Student: The target is a gamma-glutamylcyclotransferase family protein from Cyclonatronum: MKHLVFVYGTLKKGYHNHHLLDGADFVGVSEVMGYELWDLGPYPGIRPAAEAGSAVQVEIYAVDVLTLSLLDGLEGFIAADNPDNYYDRVLTRDKQRRQGWIYVLRESVLHTFQLTKKARKVQDGRY

The starting nanobody, numbered sequentially, is: EVQLVESGGGLVQAGGSLRLSCVASGITLSKFGVAWYRQPPGNERDWVATIIGDTTLYADSVKGRFTVSRDNAKNTLYLQMNSLEPEDTATYYCWDERNAIWGQGTLVTVSS

Tutor: Every structure and binding effect discussed here is predicted by computation rather than measured.

Student: What does T55F do in the binder's CDR2?

Tutor: Computed binding is essentially unchanged. Threonine rests against target L70, and phenylalanine also reaches L66 and S69 on that helix. The wider contact brings no evident benefit, so the starting design remains the reference.

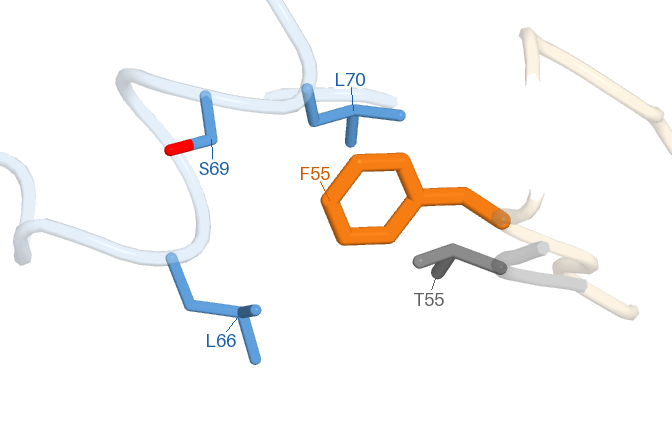
T55F beside target L66, S69 and L70, with the old side chain gray, the new one orange and target residues blue. Each close-up shows one of several predicted models, with close polar atoms joined by dashes; only those that persist from model to model count as bonds in the text.

Student: And A100L, in CDR3?

Tutor: It is predicted to bind far worse. Alanine sits against target loop residue P42, while the leucine variant has no reliable placement. The space may fit only a small side chain.

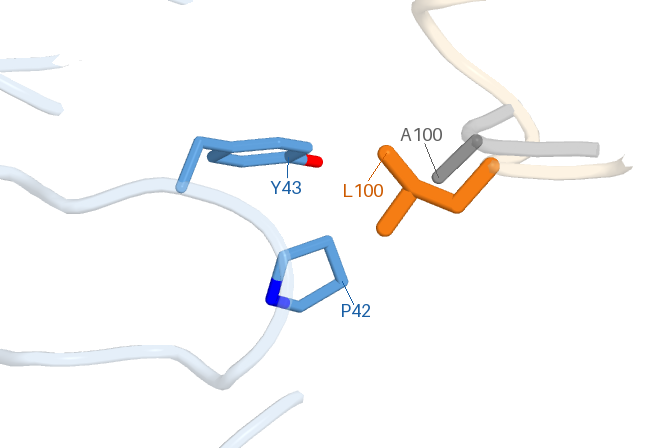
A100L with target P42 and Y43.

Student: What about R98Y, in the same loop?

Tutor: This variant underperforms in silico. Arginine lies against target Y86 while its backbone hydrogen-bonds to target Y43. With tyrosine the pose is uncertain, so a rigid ring may be a poor substitute for a flexible, charged chain.

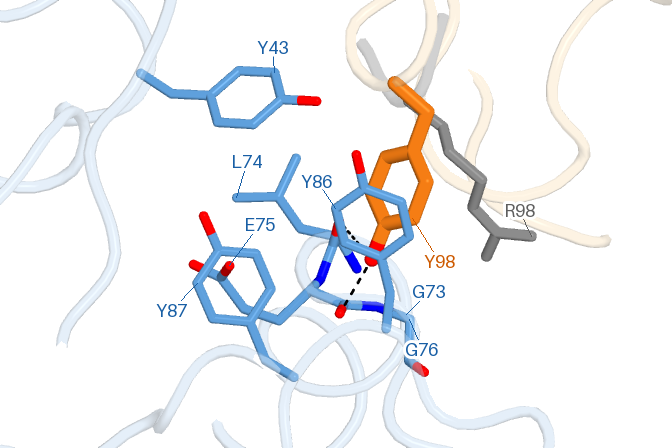
R98Y with nearby target residues, including Y43, L74 and Y86.

Student: How does I52A fare in CDR2?

Tutor: Computed binding goes up, making this the reference. Isoleucine contacts target L20, L70 and G73; alanine meets G73 and L74. Binder T50 and L57 now reach L20, although framework Y37 loses its hydrogen bond to the target's H16 backbone. Removing bulk may let neighboring residues settle closer.

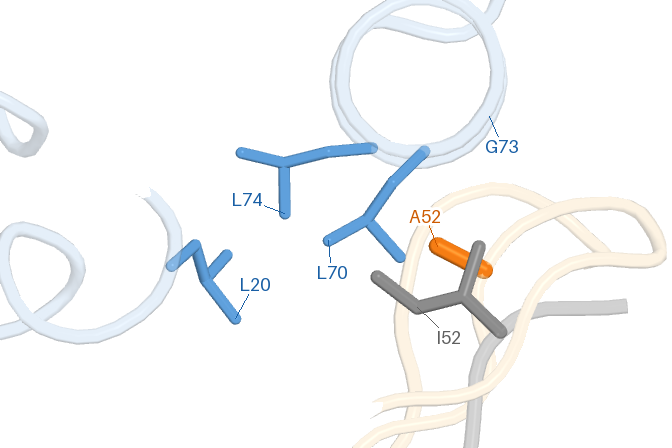
I52A with target L20, L70, G73 and L74.

Student: What happens with G33P, in CDR1?

Tutor: It is a much poorer predicted binder. Glycine only grazes target G73 and L74, and proline leaves the complex without a dependable pose. Its ring may crowd the helix or restrict the binder's backbone.

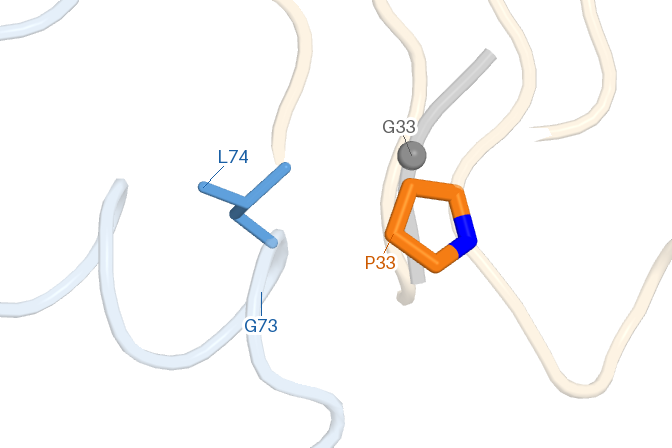
G33P with target G73 and L74.

Student: And F32G, next door?

Tutor: That is predicted to boost binding, and it becomes the reference. Phenylalanine lies against target G76 and Y86, with a backbone-to-backbone hydrogen bond to L74. Glycine merely brushes G73, while framework W47 gains contact with target L20. These contacts don't readily explain the gain, though flexibility might help.

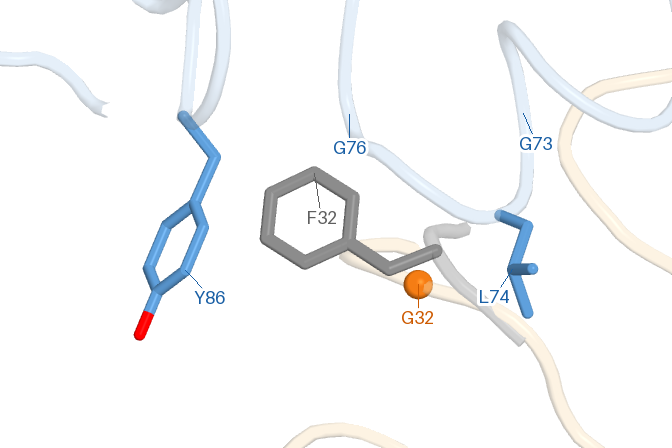
F32G with target G73, L74, G76 and Y86.

Student: What does E97T do in CDR3?

Tutor: Computed binding goes down sharply. Glutamate hydrogen-bonds to target H16 and N17 and leans on H16 and L74. The threonine variant cannot be placed confidently, perhaps because its short, branched side chain cannot reach those polar partners.

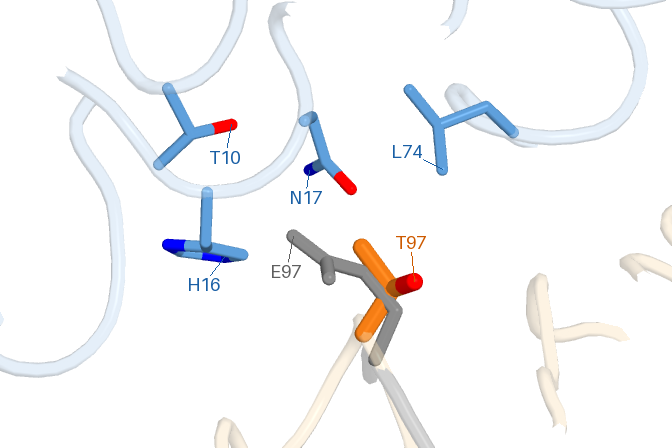
E97T with target T10, H16, N17 and L74.

Student: How about G53R, in CDR2?

Tutor: It outperforms the reference in silico and replaces it. Glycine hardly meets target G73, whereas arginine rests on it and hydrogen-bonds to the backbone of target F77. A long hydrogen-bond donor seems well suited to reaching the loop beyond the helix.

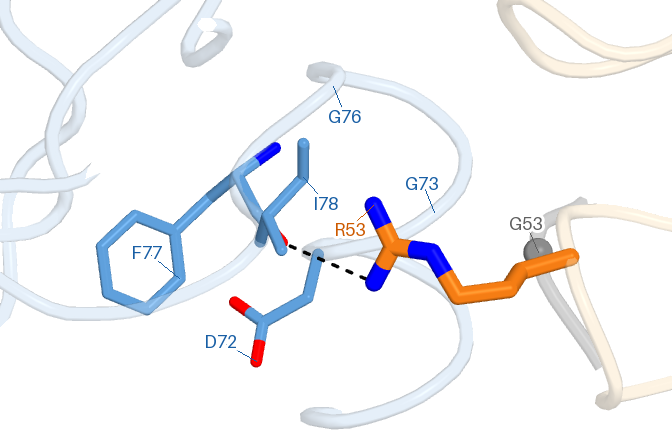
G53R with target D72, G73, G76, F77 and I78.

Student: And R53E at that position?

Tutor: The variant is predicted to bind much worse. No trustworthy pose replaces arginine's contacts with target G73 and F77. Glutamate cannot donate to a backbone carbonyl, and target D72 may repel it.

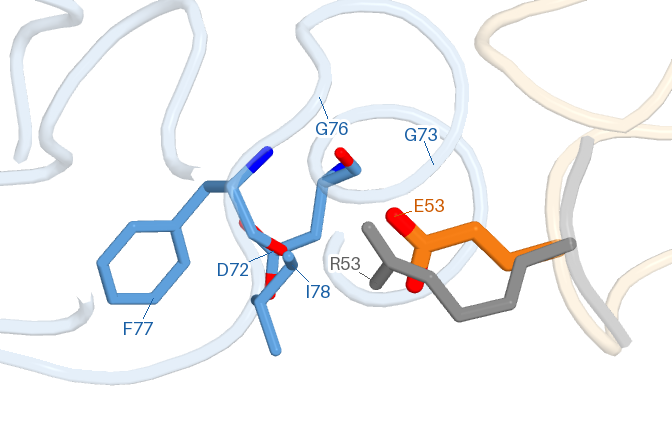
R53E laid onto the reference pose, with target D72, G73, G76, F77 and I78.

Student: What does R98N do in CDR3?

Tutor: It is predicted to diminish binding greatly. The backbone hydrogen bond to target Y43 survives, but the contact with target Y86 disappears. That suggests arginine's side chain matters in its own right, and asparagine is too short to replace it.

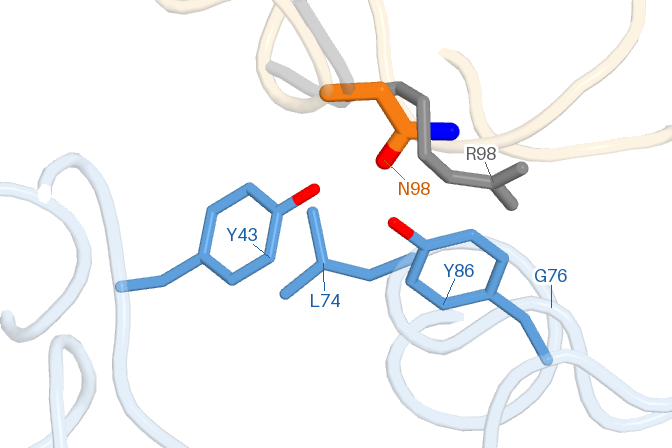
R98N with target Y43, L74, G76 and Y86.

Student: And R98D?

Tutor: Computed binding falls steeply, and no convincing pose emerges. Aspartate reverses the charge and shortens the chain that lies against target Y86. Together, the substitutions here suggest a preference for length with positive charge, which can interact favorably with an aromatic ring.

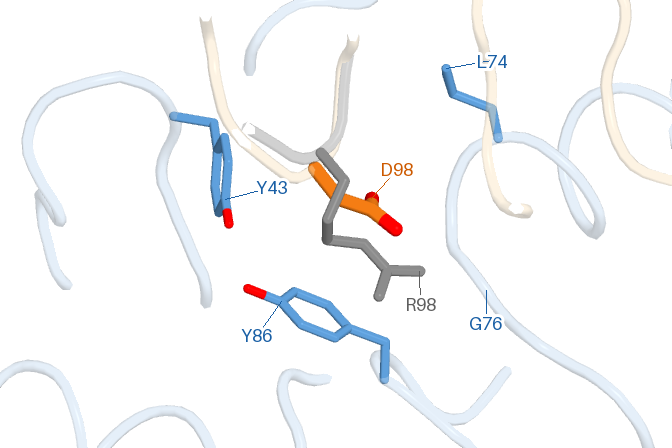
R98D with target Y43, L74, G76 and Y86.

Student: What about L57K, in CDR2?

Tutor: This is a better predicted binder and is carried forward as the reference. Lysine keeps leucine's contacts with target L20 and L70 and adds a hydrogen bond to the D22 backbone. Its hydrocarbon stem apparently serves the nonpolar patch while its amine reaches the polar edge.

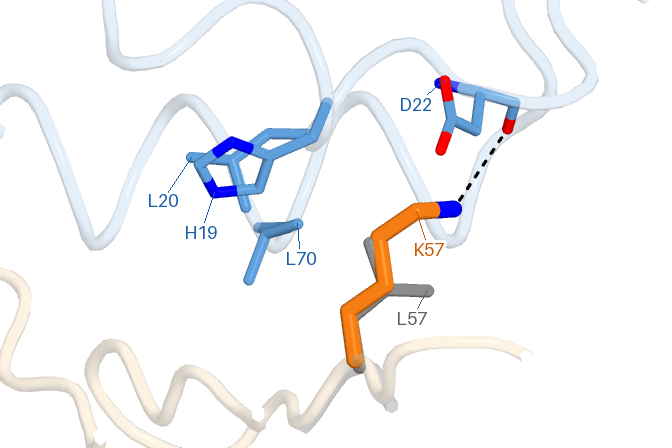
L57K with target H19, L20, D22 and L70.

Student: How does A52T fare, also in CDR2?

Tutor: It underperforms badly in silico. Alanine fits against target G73, while the threonine variant's placement is unresolved. Since alanine also beats isoleucine, branching probably hinders a close approach, and threonine may additionally bury an unpaired hydroxyl.

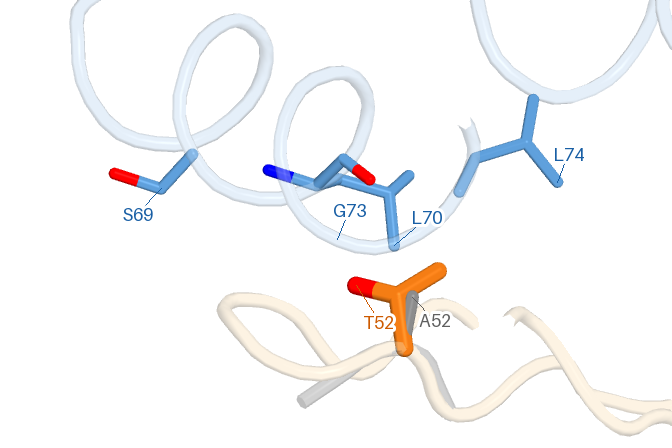
A52T laid onto the reference pose, with target S69, L70, G73 and L74.

Student: What happens with E97N, in CDR3?

Tutor: Predicted binding stays about level, and the reference keeps glutamate. Asparagine loses the hydrogen bond to target H16 but retains the one to N17 and the contact with L74. Negative charge thus seems dispensable, and asparagine may reach N17 where threonine cannot.

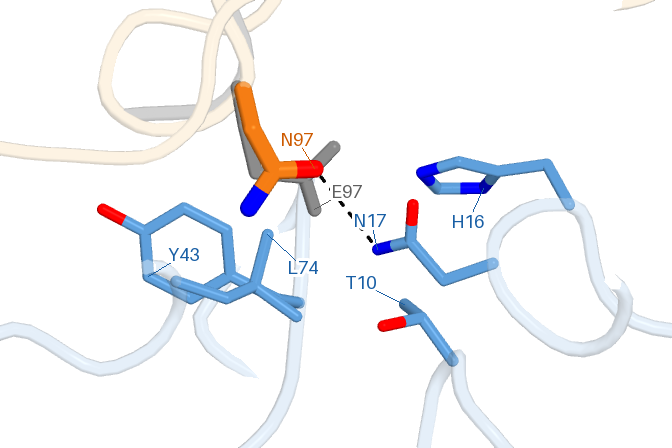
E97N with target T10, H16, N17, Y43 and L74.

Student: And G32Y, in CDR1?

Tutor: It is predicted to bind worse. Glycine skims target G73 and L74, and tyrosine, despite its size, only skims G73. Binder R98 gains a hydrogen bond to the target's L74 backbone, so the contacts offer little explanation. Still, glycine comes out ahead of both aromatic residues tried here.

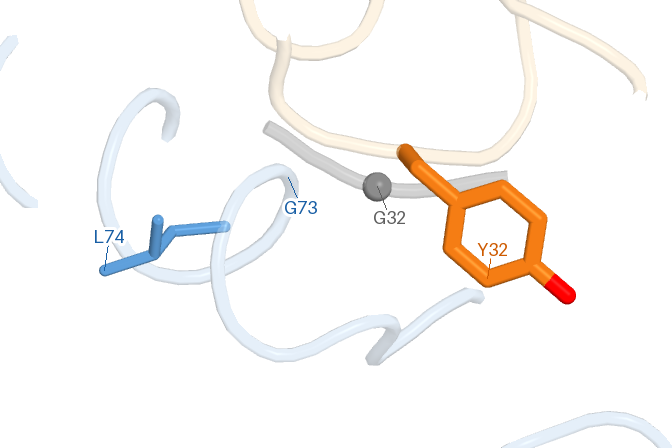
G32Y with target G73 and L74.

Student: What does K57I do in CDR2?

Tutor: Computed binding goes down. Isoleucine keeps the contacts with target L20 and L70 but loses the hydrogen bond to D22, and a new contact between binder R53 and target D72 doesn't compensate. As with leucine, a purely nonpolar side chain seems to do only part of the job.

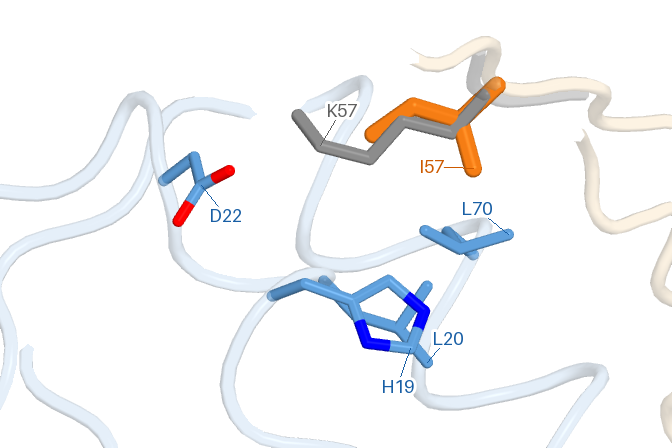
K57I with target H19, L20, D22 and L70.

Student: And K57D?

Tutor: That is a far poorer predicted binder, with no credible pose. Aspartate lacks lysine's stem for target L20 and L70 and its donor for the D22 backbone. It may also repel D22's side chain.

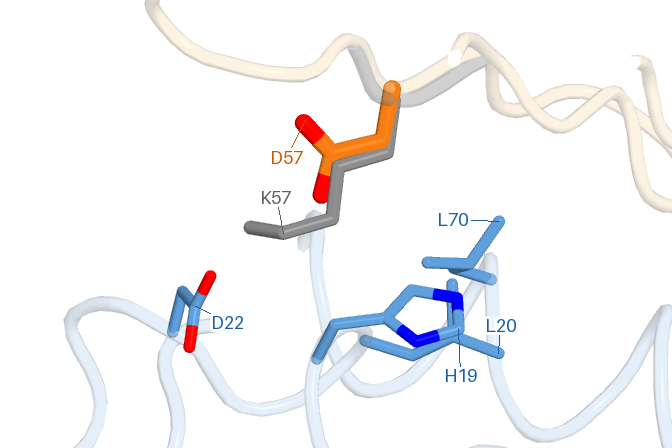
K57D laid onto the reference pose, with target H19, L20, D22 and L70.

Student: Which design comes out best overall?

Tutor: The one carrying F32G, I52A, G53R and L57K. It is predicted to bind far better than the start, with a confidently modelled interface.

Its sequence is: EVQLVESGGGLVQAGGSLRLSCVASGITLSKGGVAWYRQPPGNERDWVATIARDTTKYADSVKGRFTVSRDNAKNTLYLQMNSLEPEDTATYYCWDERNAIWGQGTLVTVSS

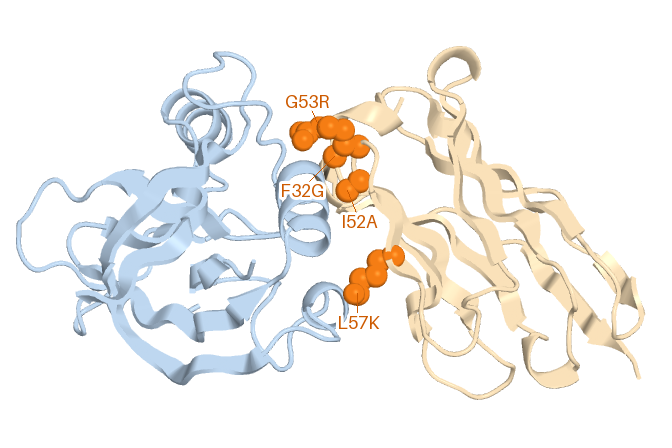
The final complex, with the target pale blue, the binder pale orange and side chains that differ from the start as orange spheres.

Student: What does this target want from a binder?

Tutor: The predictions favor small residues facing the helix around target G73: glycine at binder positions 32 and 33, and alanine at 52. Alanine also suits position 100, against target P42. Binder W47, T50 and T55 cover the target's H19, L20, L66 and L70, with no apparent gain from a ring at 55.

Long, positively charged side chains are favored at three binder positions: R53 reaching the target's F77 backbone, K57 crossing L20 and L70 to the D22 backbone, and R98 lying against Y86. Position 97 appears to need a hydrogen-bond partner for target N17, either glutamate or asparagine.

The predictions argue against acidic residues at 53, 57 and 98, asparagine or tyrosine at 98, and a purely nonpolar residue at 57. They also disfavor aromatics at 32, proline at 33, branching at 52, threonine at 97 and leucine at 100.